The target is thymidylate kinase from Campylobacter: MLITFEGIDGAGKSTQLDLLKDEYKDAIFTKEPGGTNLGEKLREILLNDKISRVAEMYLFLADRAHHYETLIKTNKNRLIFNDRGFVSGISYALANKIDLSLESLLNLNKIAMQNNLGDKFVFFKIDRNSLKNRLSLRSENDIIEQRGLNYLMEVQKYMEQIFKENNFNVLTINATEKKEKIHKQIKEFIG

The starting binder is a 125-residue nanobody: DVQLVESGGGSVQAGGSLRLSCAASGKILGLFIMGWFRQAPGKEREGVAAGKAFDDDTYYADSVKGRFTVSLDNAENTVYLQMNSLKPEDTALYYCAALVFAQGLRLTAEYYDYWGQGTQVTVSS

Computed backbone of the complex, before any changes:
């Protein structure tokens, strides 16, 4: 069973994955990019080279395709926790103004994952003011802070759109809740 | 506008340690990827390390891995580079830089939007 964790930076996703590692010791914990040996090489290219926007997208898709075929597909009878997947990939690409539609990006990801996009999703949602406080932002008049918040909120808006417009099995987490309550909700959702 | 000011450079014997600081003029650490770069005389600028304030995700160039540690103090709006077991080949002008609006870490100078003036590190043999 593949469960993909999605959310913007600062929403508390890492905290919950750490709690699950302590409890689900027989589960596979993986990530994108870099969940395979090839994926680590692709991540190093992304880190160390200047790459065009569309080429960057294809490198993320290549990582996702290899990750699916070699790790996810071969372990379908196990519990797999994935730290970010195609929802993050599409949402950041759209926020960064890639000249492709959400539908086109979704279709590319369906090809990469052999039409198997996952069984369950955990989506961390956070409101603008709560995010501002977690990032320790204090200035209402700082243009750079406002642009940064607007960017992250735009990424989240695309994530919400993907989940709203598609029939995925998603648990939406209020990121402002206490970590113990969130952990209990996720465990109940896992089943 | 974001301004980055590096400090803590100096001269040290091989095997020694230095801690570089980068003070930012805005509340940027929670929003941005922070990177350290260096340039030795007659060489091209190279990436040293990158990190984020709210993610355990860090990356180090192979030449410094295990010796250097990047850390970010969001409350102080300051980035640190702890440099241990210094070698003469670590001699360079060290730059702090900030990258806006990226999905993940980058250690490619051309992606970085804001740059400090640099601080000199000299390691004698």
């Amino acid at each position: 069973m593949l469960i993909t964790f999605e959310g913007i930076d600062g929403a508390g996703k890492s905290t919950q994955l750490d709690l699950l590692k302590d409890e689900y010791k027989d589960a596979i914990f993986t990530k994108e990019p870099g969940g395979t040996n090839l994926g680590e090489k692709l991540r190093e290219i992304l880190l160390n080279d200047k790459i065009s926007r569309v080429a960057e997208m294809y490198l993320f898709l290549a990582d996702r395709a290899h990750h699916y075929e070699t790790l996810i597909k071969t372990n379908k009878n196990r519990l797999i926790f994935n730290d970010r997947g195609f929802v993050s990939g599409i949402s950041y690409a759209l926020a960064n103004k890639i000249d492709l539609s959400l539908e086109s990006l979704l279709n590319l990801n369906k090809i990469a994952m052999q039409n198997n996009l996952g069984d369950k999703f955990v989506f961390f949602k956070i409101d603008r003011n709560s995010l501002k406080n977690r990032l320790s932002l204090r200035s209402e008049n700082d243009i750079i802070e406002q642009r940064g918040l607007n960017y992250l909120m735009e990424v989240q808006k695309y994530m919400e759109q993907i989940f709203k417009e598609n029939n995925f099995n998603v648990l939406t987490i209020n990121a402002t809740e206490k970590k113990e309550k969130i952990h209990k909700q996720i465990k109940e959702f896992i089943g | 506008d974001v301004q980055l000011v590096e400090s803590g450079g100096g001269s040290v014997q091989a095997g020694g340690s230095l801690r570089l600081s980068c003070a930012a003029s805005g509340k940027i650490l929670g929003l941005f990827i922070m990177g350290w770069f260096r340039q030795a005389p007659g060489k091209e600028r190279e990436g040293v390390a990158a990190g984020k304030a709210f993610d355990d995700d860090t990356y180090y160039a192979d030449s410094v891995k295990g010796r250097f540690t990047v850390s970010l103090d969001n409350a102080e709006n300051t980035v640190y580079l702890q440099m241990n077991s210094l070698k003469p080949e670590d001699t360079a002008l060290y730059y702090c830089a900030a990258l806006v609006f990226a999905q993940g870490l980058r250690l490619t100078a051309e992606y970085y939007d804001y740059w400090g003036q640099g601080t000199q590190v000299t390691v004698s043999s």

The site is mostly helical. Binder CDR3 lies along target Leu46 to Ile51 and reaches Glu56, Phe60 and Tyr92. CDR1 meets the target between Leu135 and Gly148, while CDR2 touches target residues including Asp9, Arg43 and Asn48. Numbering is sequential along each chain, not by an antibody scheme.

All structures and binding effects here are computed predictions, not measurements. Each design is made from, and compared with, the best so far, called the template.

## Design 1: position 103

The replacement p.Gln103Glu puts a charge on a CDR3 residue that rests against target Phe60 and Tyr92. Predicted affinity is essentially unchanged, and the template stays. Glu103 still meets Tyr92 but leaves Phe60, while binder Tyr114 gains contact with target Ile144. The similar shapes of glutamate and glutamine may explain the tolerance.

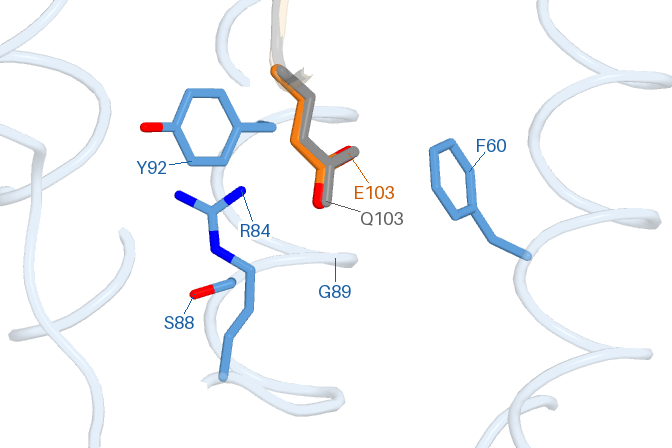
Replacement p.Gln103Glu, old side chain gray and new orange, with target Phe60, Arg84 and Tyr92 in blue. Only one of the repeated predictions is pictured each time, with dashes for its possible hydrogen bonds; the discussion ignores those that don't recur across predictions.

## Design 2: positions 57 and 107

In p.Asp57His/p.Leu107Val, the original CDR2 aspartate forms a salt bridge with target Arg43, and the CDR3 leucine shares a backbone hydrogen bond with target Leu47. The design ranks far lower. His57 only grazes target Lys31, whereas Val107 keeps the backbone bond and adds contact with target Asn48. The lost salt bridge may matter, but neither replacement is tested alone.

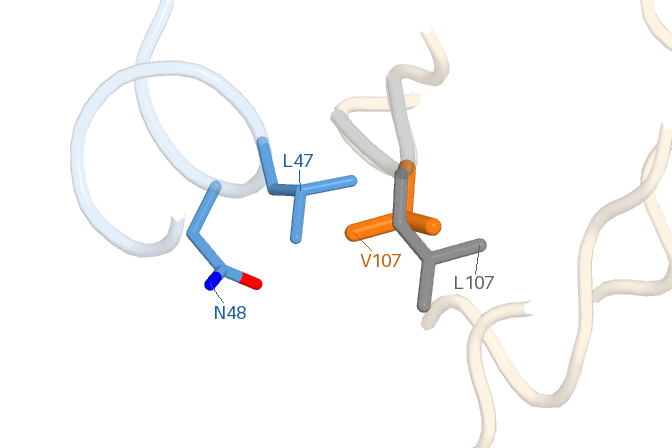
Replacement p.Leu107Val beside target Leu47 and Asn48.

## Design 3: positions 31 and 108

Next comes p.Leu31Lys/p.Thr108Gln. CDR1 Leu31 nestles among target Leu135, Leu137, Glu145 and Gly148; CDR3 Thr108 hydrogen-bonds to the target backbone from Leu47 to Asp49. Predicted affinity falls sharply. Lys31 retains only Leu135, and Gln108 bonds to the backbone of target Leu46, Leu47 and Asp49. The pose shifts, taking binder Val2 and Phe32 off target Ile144. A charge may suit the leucine's niche poorly, though the longer glutamine could also be responsible.

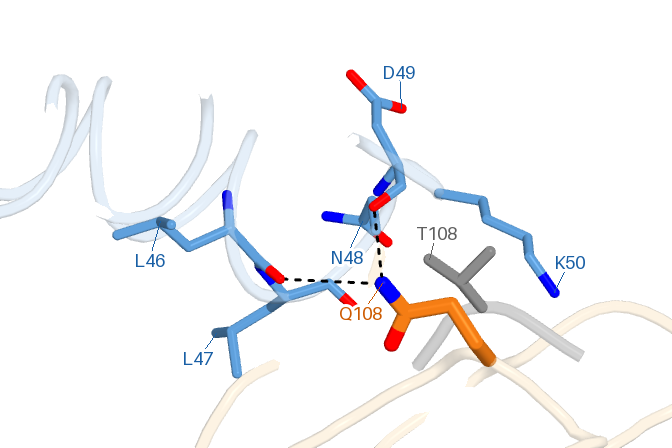
Replacement p.Thr108Gln with target Leu46 through Lys50.

## Design 4: positions 54 and 106

The pair p.Phe54Arg/p.Arg106Met alters CDR2 and CDR3. Binder Phe54 lies against target Arg134 and Leu135, while Arg106 forms a salt bridge with target Glu56 and a hydrogen bond to the target Leu46 backbone. The design scores far below the template. No reliable binding pose emerges, so contacts cannot show which replacement is responsible.

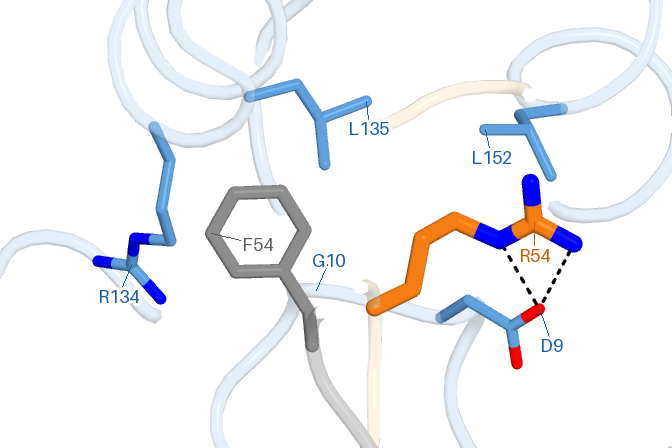
Replacement p.Phe54Arg with target Asp9, Gly10, Arg134 and Leu135.

## Design 5: leucine at 106

Alone, p.Arg106Leu puts a hydrophobic side chain where arginine engages target Glu56 and Leu46. Predicted affinity falls steeply, and the nanobody cannot be placed with confidence. Leucine's side chain offers neither charge nor a hydrogen-bond donor, which suggests that arginine's polar interactions help anchor CDR3.

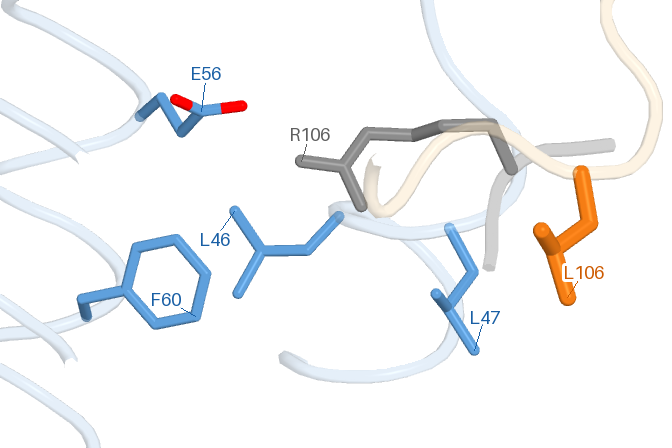
Replacement p.Arg106Leu with target Leu46, Leu47, Glu56 and Phe60.

## Design 6: asparagine at 106

With p.Arg106Asn, a short, neutral amide replaces the partner of target Glu56 and Leu46. This ranks far lower. Asn106 keeps the bond to the Leu46 backbone but loses Glu56, and binder Thr108 loses a hydrogen bond to target Leu47. Bonding to Leu46 is apparently not enough.

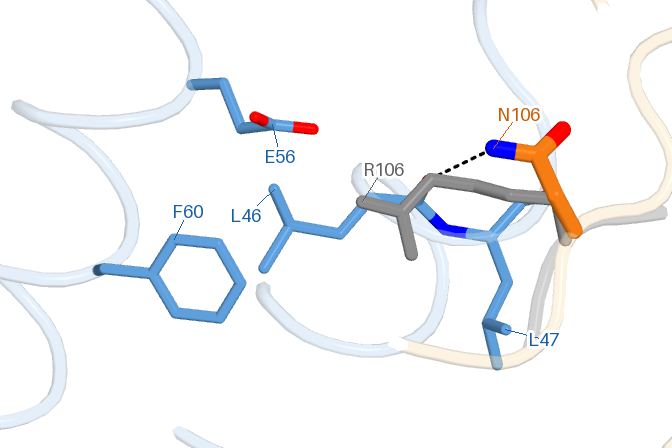
Replacement p.Arg106Asn with target Leu46, Leu47, Glu56 and Phe60.

## Design 7: positions 103 and 106

In p.Gln103Trp/p.Arg106Val, a large ring replaces the glutamine beside target Phe60 and Tyr92, and valine replaces the arginine bonded to target Glu56 and Leu46. The result scores far below the template, without a trustworthy pose. Losing the arginine could account for this, leaving the tryptophan's effect unknown.

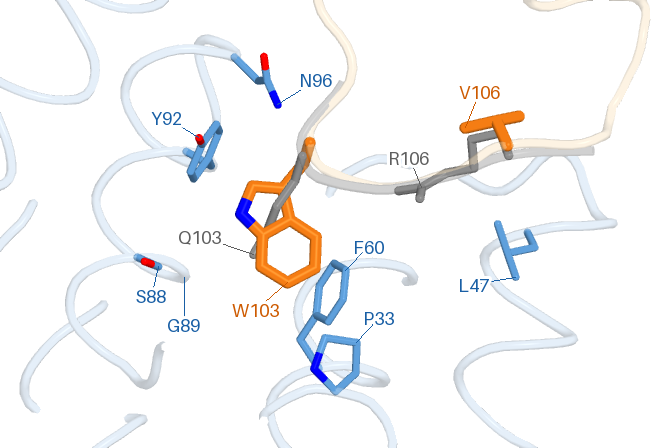
Replacements p.Gln103Trp/p.Arg106Val with target Pro33, Leu47, Phe60 and Tyr92.

## Design 8: tyrosine at 106

The replacement p.Arg106Tyr presents a ring and a hydroxyl to arginine's target partners, Leu46 and Glu56. Predicted affinity falls, though less than with the earlier replacements here. Tyr106 leans on Leu46 and hydrogen-bonds to Glu56. Reaching the glutamate probably helps, but a neutral donor seems an incomplete substitute for a positive charge.

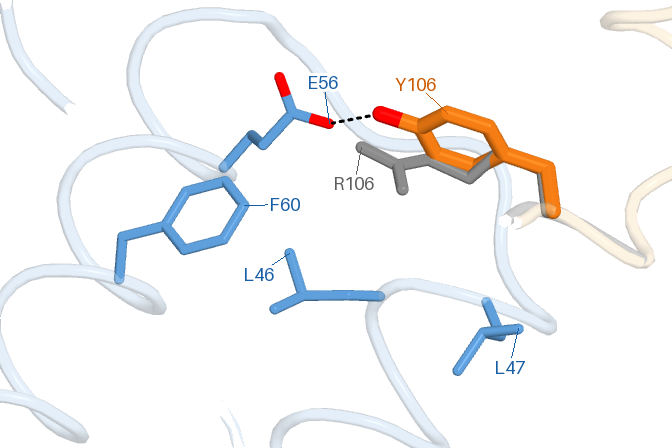
Replacement p.Arg106Tyr with target Leu46, Leu47, Glu56 and Phe60.

## Design 9: position 104

In CDR3, p.Gly104Ile adds a side chain where glycine makes no lasting target contact. Predicted affinity rises, and this design becomes the template. Ile104 fits against target Pro33, Leu46 and Phe60. The likely reason is that it covers a hydrophobic patch that glycine leaves unfilled, without costing existing contacts.

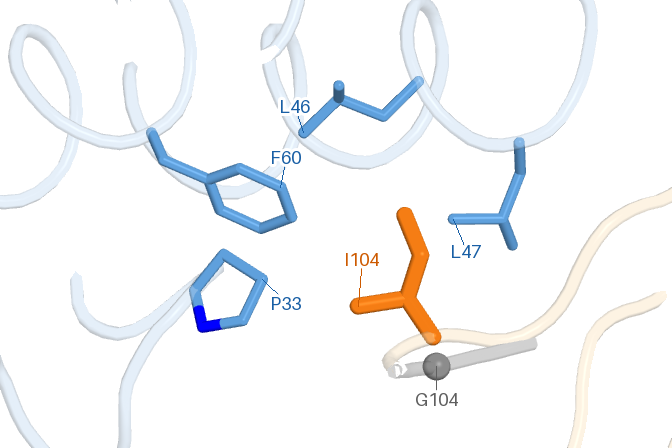
Replacement p.Gly104Ile with target Pro33, Leu46, Leu47 and Phe60.

## Design 10: positions 30 and 107

The pair p.Gly30Thr/p.Leu107Met changes a CDR1 glycine that skims target Leu135 and the leucine whose backbone bonds to target Leu47. It ranks about level with the template and is not kept. Thr30 contacts Leu135 and bonds to its backbone; Met107 retains the backbone bond and lies against target Leu47 and Asn48. Binder Lys27, Leu31 and Ile104 lose some packing, which may cancel these gains.

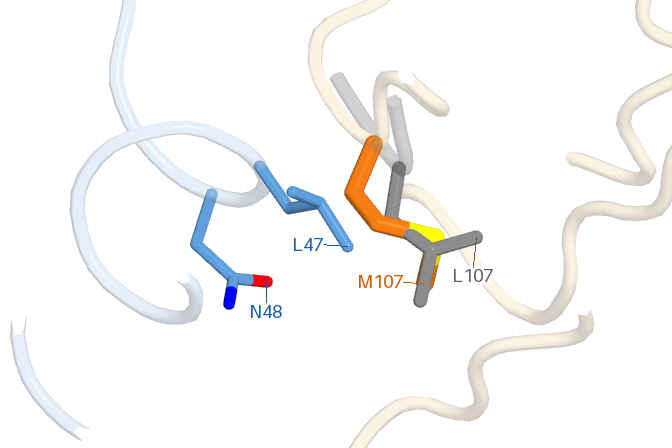
Replacement p.Leu107Met beside target Leu47 and Asn48.

## Design 11: positions 31 and 103

With p.Leu31Arg/p.Gln103Trp, larger residues replace the leucine among target Leu135, Leu137, Glu145 and Gly148 and the glutamine on target Phe60 and Tyr92. The design ranks far lower. Trp103 keeps those aromatic neighbours and adds target Arg84. Arg31 contacts only target Arg134 and Leu135, and binder Val2 and Phe32 leave target Ile144. This echoes Lys31, suggesting that a positive charge disrupts packing here, although neither variant is isolated.

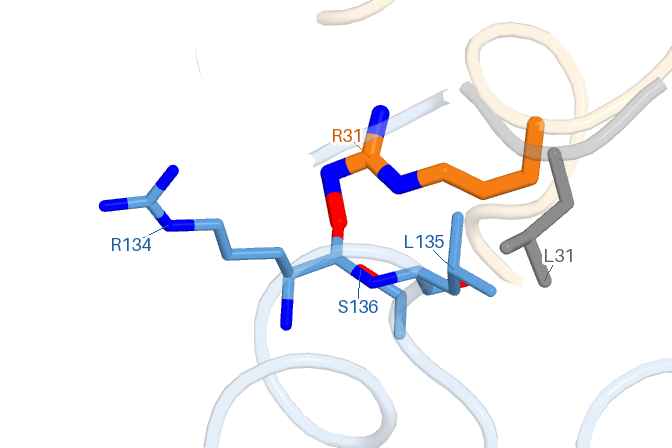
Replacement p.Leu31Arg, with the old binder overlaid on the new pose, near target Arg134, Leu135 and Ser136.

## Design 12: positions 101 and 102

In CDR3, p.Phe101Gly/p.Ala102Gly removes a ring resting on target Arg147 and Tyr151 and a methyl group brushing target Tyr92 and Tyr151. The design scores above the template and takes its place. The glycines make only faint contact. Elsewhere, binder Phe54 gains target Gly10, binder Asp55 hydrogen-bonds to target Ser14, and binder Ile104 reaches target Leu47, while the salt bridge to target Arg43 is lost. A slimmer, more flexible loop may let neighbouring parts settle better.

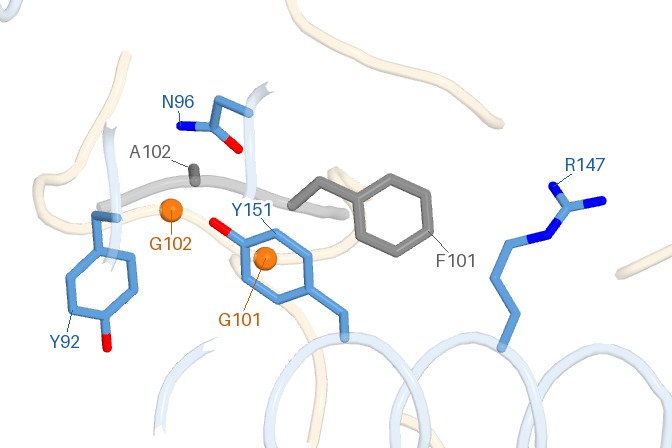
Replacements p.Phe101Gly/p.Ala102Gly with target Tyr92, Asn96, Arg147 and Tyr151.

## Design 13: positions 102 and 108

Next is p.Gly102Ser/p.Thr108Ala. The glycine lightly touches target Tyr92 and Tyr151; the threonine bonds to the backbone of target Asn48 and Asp49 and lies against Asp49 and Lys50. Predicted affinity rises, and both replacements enter the template. Ser102 only grazes target Tyr92, Asn96 and Tyr151, while Ala108 keeps the packing without the hydrogen bonds. These contacts do not explain the gain.

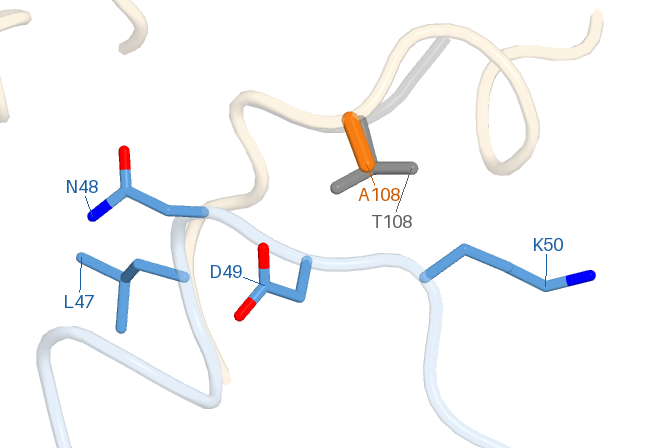
Replacement p.Thr108Ala with target Leu47 through Lys50.

## Design 14: positions 57 and 113

The pair p.Asp57Tyr/p.Asp113Tyr replaces a CDR2 aspartate now hardly touching target Arg43 and a CDR3 aspartate salt-bridged to target Arg147. The design ranks lower. Neither tyrosine finds a stable partner, and CDR2 loses contacts with target Asp9, Gly10 and Ser14. Losing the Arg147 bridge is a plausible cause, but Tyr57 may contribute.

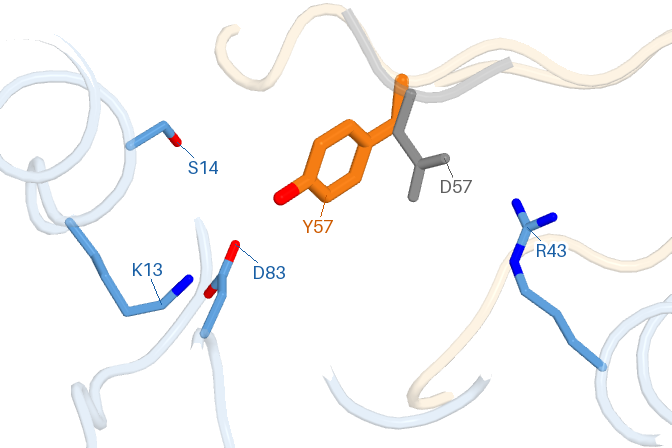
Replacement p.Asp57Tyr with target Lys13, Ser14, Arg43 and Asp83.

## Design 15: valine at 106

Here p.Arg106Val appears alone, replacing the arginine bonded to target Glu56 and Leu46. Predicted affinity falls by a wide margin. Val106 scarcely reaches target Leu46 and Leu47, and CDR2 loses contacts with target Asp9 and Ser14. Even the remodelled CDR3 seems to depend on the Glu56 salt bridge.

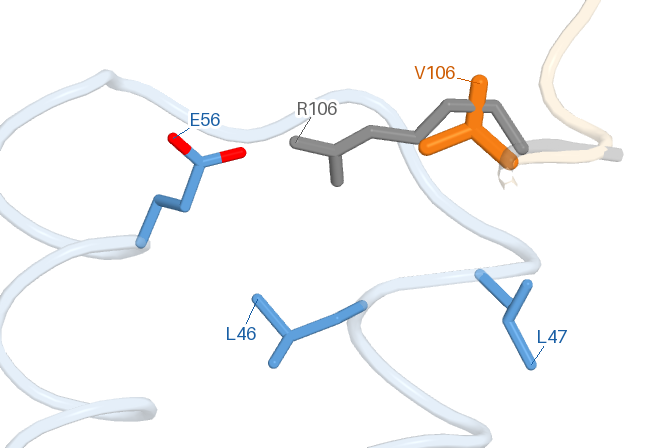
Replacement p.Arg106Val with target Leu46, Leu47 and Glu56.

## Design 16: positions 102 and 105

In p.Ser102Ala/p.Leu105Ser, the original CDR3 residues make only glancing contact: serine with target Tyr92, Asn96 and Tyr151, leucine with target Leu47. The design scores below the template. Local contacts change little, though Ala102 no longer reaches Asn96. Farther away, binder Asp55 loses its bond to target Ser14, and binder Asp62 approaches the like-charged target Glu44. The effect may be indirect, through loop shape.

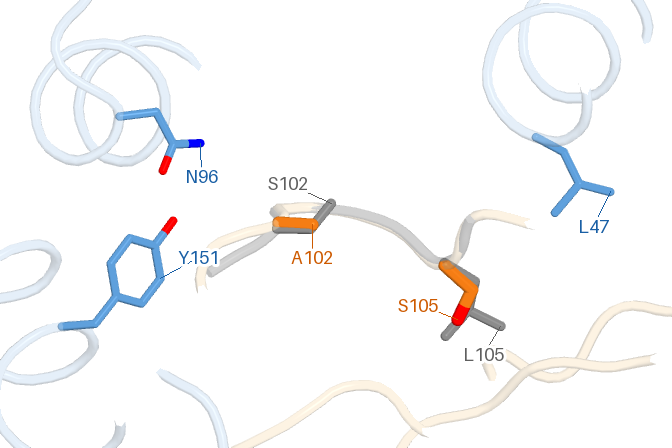
Replacements p.Ser102Ala/p.Leu105Ser with target Leu47, Asn96 and Tyr151.

## What the predictions favor

The best overall is design 13, which carries p.Phe101Gly/p.Ala102Ser/p.Gly104Ile/p.Thr108Ala and ranks far higher than the start, with a confidently predicted interface.

Its sequence is: DVQLVESGGGSVQAGGSLRLSCAASGKILGLFIMGWFRQAPGKEREGVAAGKAFDDDTYYADSVKGRFTVSLDNAENTVYLQMNSLKPEDTALYYCAALVGSQILRLAAEYYDYWGQGTQVTVSS

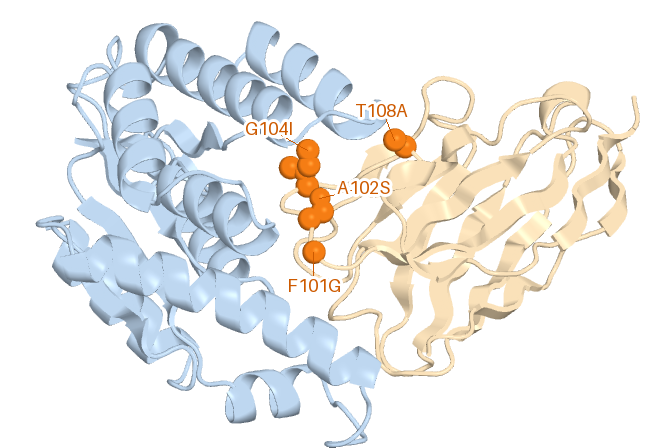
The final complex, target pale blue and binder pale orange, with side chains that differ from the start as orange spheres.

The predictions most clearly favor arginine at binder position 106, long and positively charged, linking target Glu56 and the Leu46 backbone. Nearby, they favor a hydrophobic side chain such as isoleucine at 104, against target Pro33, Leu46, Leu47 and Phe60. Single replacements support both preferences.

The remaining advice rests mostly on paired replacements and is less certain. The favored binder keeps leucine at 31 by target Leu135 and Leu137, and aspartate at 113 opposite target Arg147. It has small residues at 101, 102 and 108, and a backbone bond from 107 to target Leu47. Binder Val2 and Phe32 on target Ile144, Phe54 and Asp55 by target Gly10 and Ser14, and Tyr111 on target Lys50 extend the interface.

The predictions argue against replacing Arg106, against a positive charge at 31, and against trading the aspartates at 57 and 113 together for tyrosines. Extra contact is no guarantee: added bulk raises predicted affinity at the hydrophobic patch facing 104, while elsewhere in CDR3 the top-ranked design has shed it.